Minibinder mutations against a bacterial ester cyclase

The target is a bacterial ester cyclase, with this sequence: MESLTINVTIEENLMTTDQNKAIIPIFLEKLDENISAIEEFFIPDCPAHLPGMSDPTDREGFRQFVAMLYTAFPDLHHVVKEQIAENEKVASIINVYGTHKGDFQGIAPTGRQVMFEDFMITRIQGGKVVELWAQFDALILLQQLGFFQIQGQSKD

The starting minibinder had this sequence: NKRLKRLRKRLDKVKRALEKFLKKAKAKNNIAFIVFFSAFEQFVDLVEELIEDELDDDDDVDDDVVDEIESLVDQAADFINRQIKQDRKEDRKR

Co-folded model of the target and the binder:
């Protein structure tokens, strides 16, 4: 009976790429309901690399940034479009939608609708995000809010 | 070109104000300001490149091109002035 019992019973210590991918839509759905999802899914010391920053922040800095977004866009919501995963890392392409109905960095609501594409990489260990990279074009978002209008866009 | 040199000087003033404001935001650990003011810095850097490219070109510079650059410099100046006013209002609340 040496066939070898090949039953590896350490599944609880490792997660598949499919399991890691699934964490992201679940996190985003919960985030759209309550910002406390960040504390549920992220370790406290999680490095978060945000657009335009040379050094990462941590979970609290990420929470502050996300809180500002939900203040400015109370109807903010996320739609995951594409995902790929390898080992611990999941790359996700996410459409983010909202309406400017709250204060944005001291700017009164304009009522403008925004949509931006967020490219997010998460490193996931034991069902938690242990490092985050997020990139979106913050200048285009400002332009959607009415700043930095480039004339000649229609002319080339 | 005298217009381009004046525009560069105006943009330099905007850039200095931006750098001061970013330093203040970093000292306060204001992540949202850092993200969006870095986007503003990206815009200012693009306008600066446009001015430098036109200044390095020894050929005649089209007035329509300079007019467009001036509009971009005006927008950068307006944006930073709004943020400075907002920052002064927040300081007075303390």
């Amino acid at each position: 009976m040496e066939s070898l019992t090949i039953n590896v019973t350490i599944e609880e210590n490792l997660m598949t790429t499919d399991q890691n991918k699934a964490i992201i839509p679940i996190f985003l759905e919960k985030l759209d309901e309550n910002i406390s999802a960040i504390e549920e899914f992220f370790i406290p010391d999680c490095p978060a690399h945000l657009p335009g920053m040379s050094d990462p922040t941590d979970r609290e800095g990420f929470r502050q940034f996300v809180a500002m977004l939900y203040t400015a866009f109370p109807d903010l919501h996320h739609v995951v479009k594409e995902q790929i995963a390898e080992n611990e890392k999941v790359a996700s392409i996410i459409n983010v939608y909202g309406t400017h109905k709250g204060d944005f960095q001291g700017i009164a609501p304009t009522g403008r609708q925004v949509m931006f594409e967020d490219f997010m990489i998460t490193r996931i260990q034991g069902g938690k995000v242990v490092e985050l990279w997020a990139q979106f074009d913050a200048l285009i978002l400002l332009q959607q809010l009415g700043f930095f209008q480039i004339q000649g866009q229609s002319k080339d | 070109n005298k217009r381009l040199k004046r525009l560069r000087k105006r943009l330099d003033k905007v850039k200095r104000a931006l750098e001061k404001f970013l330093k203040k935001a970093k000292a306060k650990n204001n992540i949202a300001f850092i993200v969006f003011f870095s986007a503003f810095e990206q815009f200012v850097d693009l306008v600066e490149e446009l001015i430098e490219d036109e200044l390095d070109d020894d050929d005649d510079v089209d007035d329509d091109v300079v007019d467009e650059i001036e509009s971009l410099v005006d927008q950068a100046a307006d944006f930073i002035n709004r943020q400075i006013k907002q920052d002064r209002k927040e300081d007075r609340k303390r």

All structures and binding outcomes described here were predicted computationally, and none was measured by experiment.

1. The first design carried Phe36→Leu in the binder's second helix. The phenylalanine had lain against the target's Phe65, Met68, Phe104, Phe136, Ala138, Leu141 and Leu142. The mutation was predicted to be harmful, and the starting design remained the running best. Leucine reached only Gln105 and Leu142, and the binder's Val35 lost the target's Met53. The smaller side chain probably could not span this broad hydrophobic pocket.

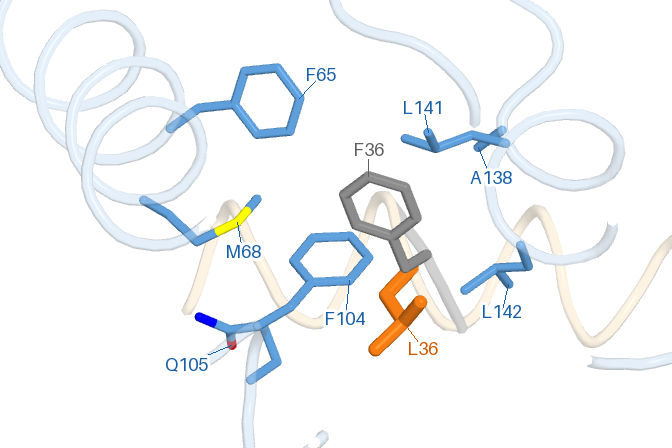
Phe36→Leu among target residues including Phe65, Met68, Phe104 and Leu142, with the old side chain gray, the new one orange and the target's residues blue. Throughout, dashed lines are the polar contacts of just the one model drawn; the text follows the consensus of the predictions, so the two can differ.

2. Val35→Phe replaced the neighboring binder residue, which had touched the target's Met53 and Phe65. Predicted binding was reduced, and the mutation was dropped. The new ring met Pro51, Phe65, Met68, Phe136 and Ala138, while the binder's Phe36 exchanged Phe65, Met68 and Phe136 for Gln105 and Ile107. The two rings apparently competed for one pocket.

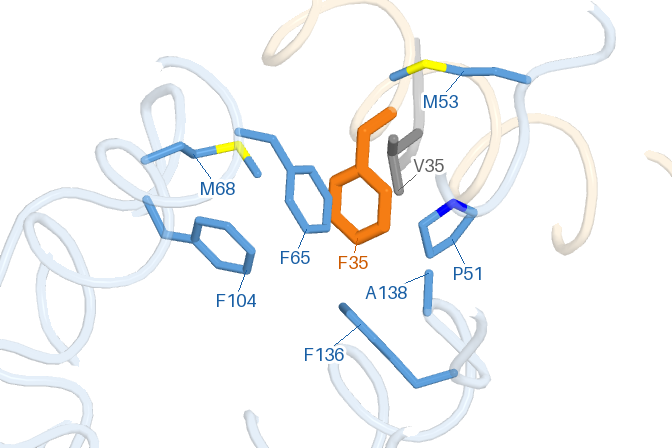
Val35→Phe, with target residues including Pro51, Met53, Phe65, Met68 and Phe136.

3. Ala32→Met lengthened a side chain on the same helix that had rested against the target's Met68. This design was predicted to bind worse and was set aside. Methionine extended to Phe65, Met68, Leu69, Phe104 and Gln105, but the binder's Phe36 lost Phe65 and Met68, and its Val35 traded Met53 for Pro51. The added reach seems to have come at the expense of better-placed neighbors.

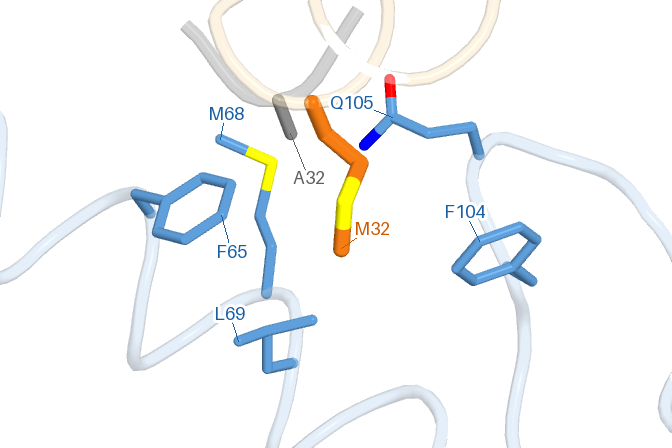
Ala32→Met, with the target's Phe65, Met68, Leu69, Phe104 and Gln105.

4. Ile31→Leu exchanged one isomer for another where the binder met the target's Met53, Thr57 and Gly61. The mutation was computed to be strongly unfavorable and was not kept. Leucine retained the same partners, and the binder's Val35 and Phe43 gained Pro51 and Ile150, respectively. These contacts did not explain the result, although isoleucine's branch close to the backbone may have fitted the surface more closely.

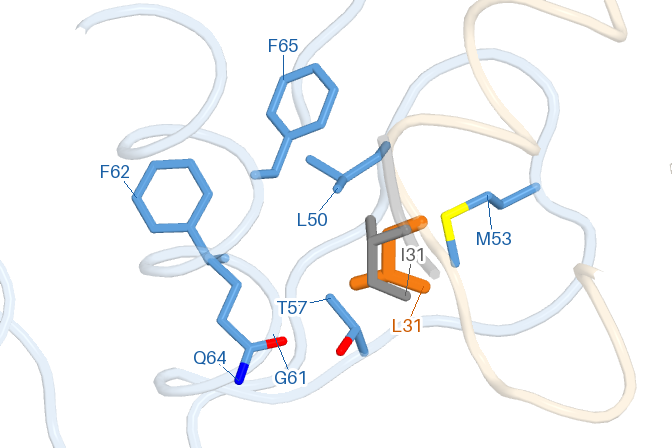
Ile31→Leu, with target residues including Met53, Thr57, Gly61 and Gln64.

5. Phe43→Tyr added a hydroxyl to a ring farther along the second helix, where it had touched the target's Leu139 and Phe148. Predicted binding was improved, and this design became the running best. Tyrosine had the same partners, so the contacts gave no clear reason. One possibility is that the ring preserved the hydrophobic fit while presenting a polar tip to water.

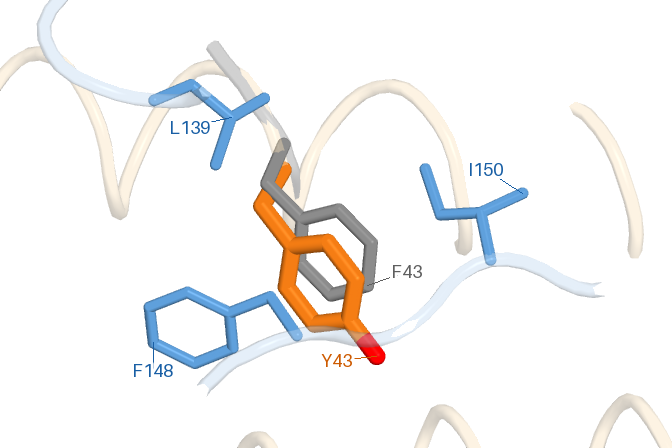
Phe43→Tyr, with the target's Leu139, Phe148 and Ile150.

6. Val35→Phe was next combined with Tyr43, again replacing the valine that contacted the target's Met53 and Phe65. The design was predicted to bind far worse than the running best and was discarded. Phe35 once more took up Phe65, Met68 and Phe136, which the binder's Phe36 gave up as it gained Gln105 and Ile107. The repetition supported the idea of crowding between adjacent rings.

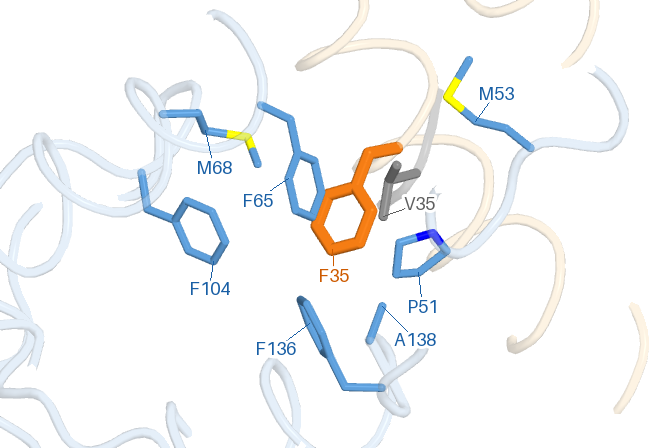
Val35→Phe, with target residues including Met53, Phe65, Met68, Phe136 and Ala138.

7. Phe36→Leu was also made alongside Tyr43, removing the ring from the target pocket lined by Phe65, Met68, Phe104, Phe136 and their neighbors. It was predicted to impair binding severely, and the running best stood. Leucine touched just Gln105 and Leu142, while the binder's Val35 lost Met53 and its Ala39 lost Leu139. An underfilled pocket may have loosened the seating of the surrounding helix.

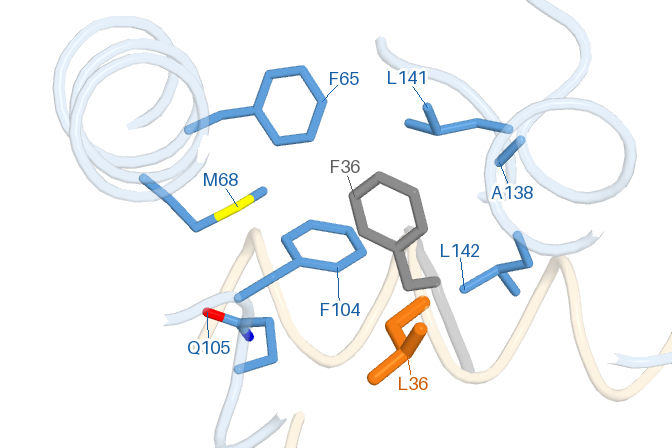
Phe36→Leu, with target residues including Phe65, Met68, Gln105 and Leu142.

8. Ile31→Gln introduced a polar amide. In the running best, the isoleucine had touched the target's Met53, Thr57, Gly61 and Gln64, with a backbone hydrogen bond to Gln64. The mutation was predicted to be very harmful and was dropped. Glutamine gained Leu50 but lost Gln64; the binder's Val35 also traded Met53 for Pro51, and its Ser38 lost a hydrogen bond to the Gly52 backbone. Since leucine had also fared badly, the site probably depended on isoleucine's shape and not on hydrophobicity alone.

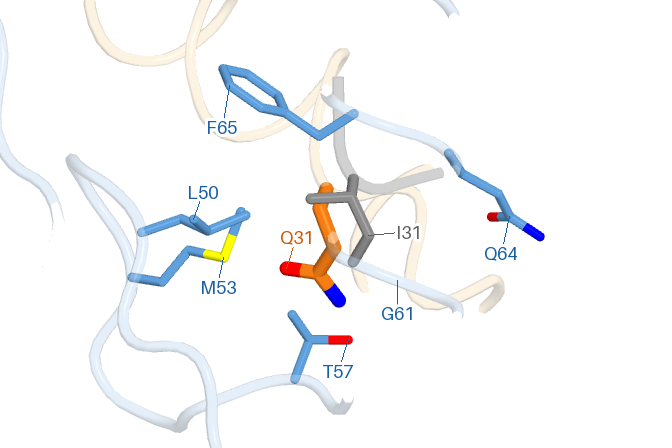
Ile31→Gln, with target residues including Leu50, Met53, Thr57, Gly61 and Gln64.

9. Phe79→Leu altered the binder's third helix, where the ring had lain against Phe147 and Phe148 in a target loop. The change was computed to be unfavorable and was not carried forward. Leucine kept both partners, and the binder's Val35 and Phe36 gained Pro51 and Leu69, respectively, so no lost partner accounted for the outcome. A flat aromatic face may have matched the target's rings better than a branched aliphatic chain.

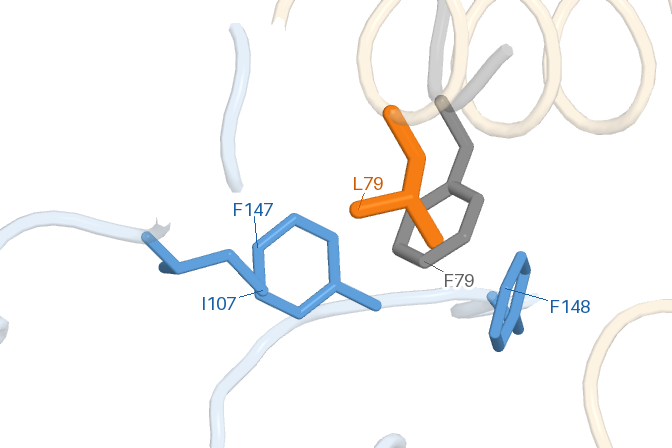
Phe79→Leu, with the target's Ile107, Phe147 and Phe148.

10. Glu68→Tyr replaced an acidic residue of the third helix that had touched the target's Gln151. Predicted binding was reduced, leaving the running best as it was. Tyrosine formed a hydrogen bond to the backbone of Gln149, but the Gln151 contact disappeared and the binder's Tyr43 lost Leu139. A hydrogen bond to a loop, where water can compete for it, may have been poor compensation for that packing.

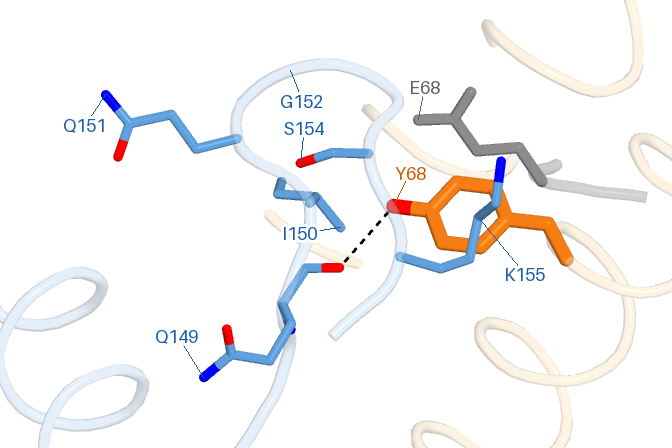
Glu68→Tyr, with target residues including Gln149, Ile150 and Gln151.

11. Tyr43→Leu put an aliphatic side chain where the binder's tyrosine had met the target's Leu139 and Phe148. The design was predicted to bind worse, so tyrosine stayed. Leucine touched the same residues, leaving the cause uncertain. The three residues examined here were consistent with a preference for a broad ring, ideally one bearing a hydroxyl.

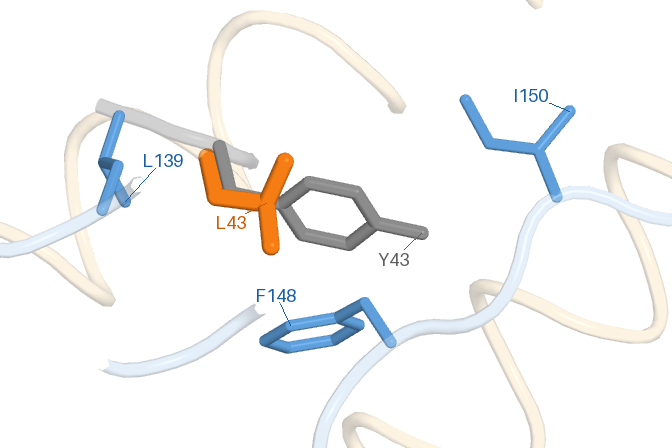
Tyr43→Leu, with the target's Leu139, Phe148 and Ile150.

12. Phe33→Tyr modified a ring on the second helix that had only grazed the target's Gln105. Predicted binding was essentially unchanged, and the running best was retained. Tyrosine made fuller contact with Gln105, with no other change at the interface. The position was probably too peripheral for this small addition to matter.

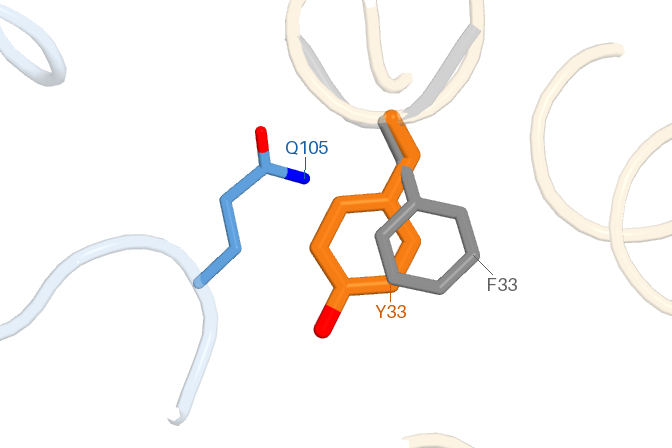
Phe33→Tyr, with the target's Gln105.

13. Phe79→Tyr added a hydroxyl to the binder ring that contacted the target's Phe147 and Phe148. The mutation was predicted to be helpful, and the design, now carrying both Tyr43 and Tyr79, became the running best. Tyrosine kept both aromatic partners and also reached Ile107. The binder's Ala32 gained a backbone hydrogen bond to Gln105, and its Phe36 added Leu69 and Gln105. Unlike leucine, tyrosine preserved the ring and extended it, which may have settled the binder against the loop bearing Gln105 and Ile107.

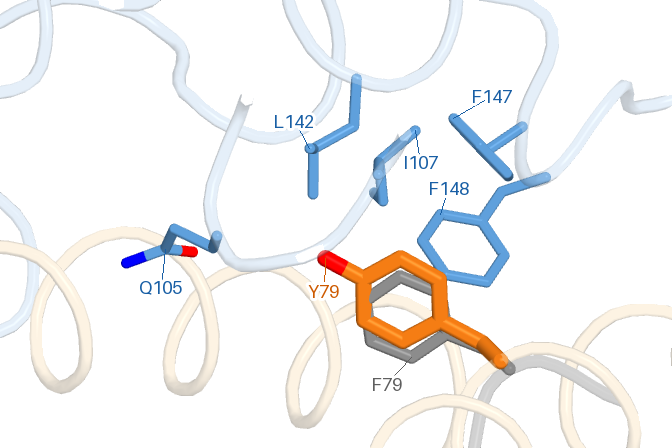
Phe79→Tyr, with the target's Gln105, Ile107, Leu142, Phe147 and Phe148.

14. Val35→Phe was made in the presence of both tyrosines, with the valine still touching the target's Met53 and Phe65. Predicted binding was greatly reduced, and valine was kept. Phe35 again entered the pocket, the binder's Phe36 lost Phe65 and Met68, and the hydrogen bond between its Ala32 and the target's Gln105 disappeared. In every background, the larger residue seemed to displace Phe36.

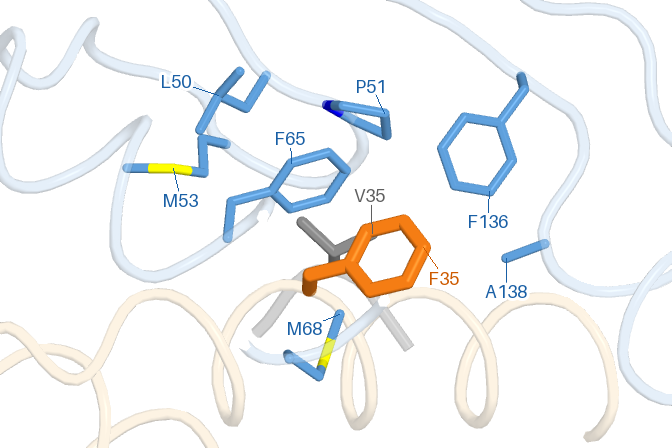
Val35→Phe, with target residues including Pro51, Met53, Phe65, Met68 and Phe136.

15. Phe36→Leu was made in the same running best, where the ring's pocket now also included the target's Leu69 and Gln105. It was computed to be highly unfavorable and was not adopted. Leucine touched only Phe104 and Gln105, and the backbone hydrogen bond from the binder's Ala32 was lost. The two tyrosines evidently could not make up for a largely vacated pocket.

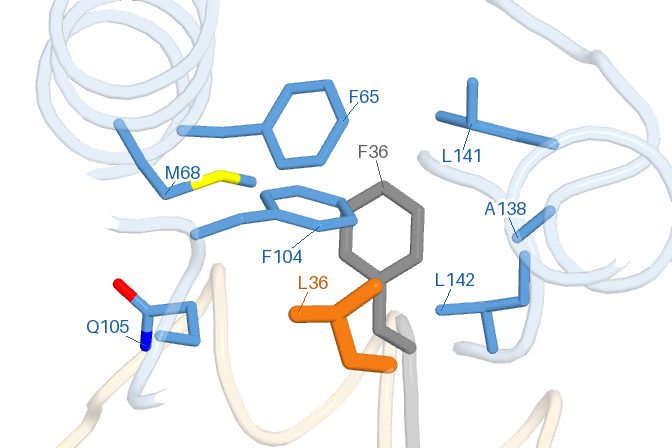
Phe36→Leu, with target residues including Phe65, Met68, Phe104, Gln105 and Leu142.

The best design overall was design 13, which differed from the start by Phe43→Tyr and Phe79→Tyr. It was predicted to bind far better than the starting design, and its interface was modelled with confidence.

Its sequence was: NKRLKRLRKRLDKVKRALEKFLKKAKAKNNIAFIVFFSAFEQYVDLVEELIEDELDDDDDVDDDVVDEIESLVDQAADYINRQIKQDRKEDRKR

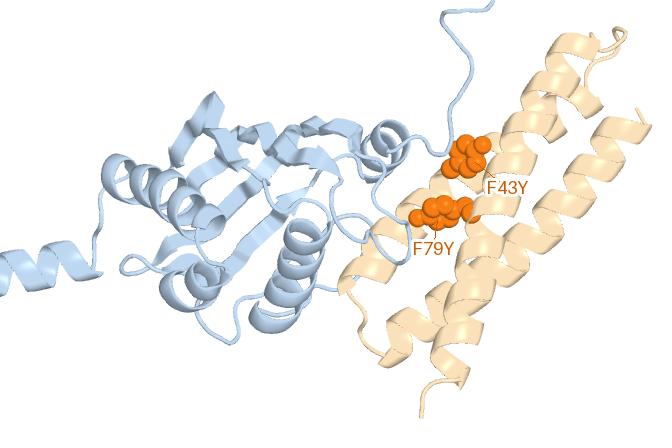
The whole final complex, with the target pale blue, the binder pale orange and the side chains that differ from the start shown as orange spheres.

Against this target, the predictions favored a large aromatic side chain at binder position 36, filling the hydrophobic pocket around the target's Phe65, Met68, Phe104, Phe136 and Leu142. Its neighbors did best when compact, with alanine at 32 and valine at 35, and position 31 called for isoleucine against Met53, Thr57 and Gly61. A second hydrophobic patch, formed by the target's Leu139, Phe147 and Phe148, favored tyrosine at binder positions 43 and 79. Position 33 accepted either phenylalanine or tyrosine, while glutamate was preferred to tyrosine at binder position 68. The binder's Ser38, Gln75 and Gln83 made modelled hydrogen bonds to the backbone of target loops, although their importance was not tested.

The changes to avoid, according to the predictions, were leucine in place of the rings at 36, 43 and 79, leucine or glutamine at 31, and extra bulk at 32 or 35. A side chain that gained contacts by taking them from Phe36 consistently lowered predicted binding.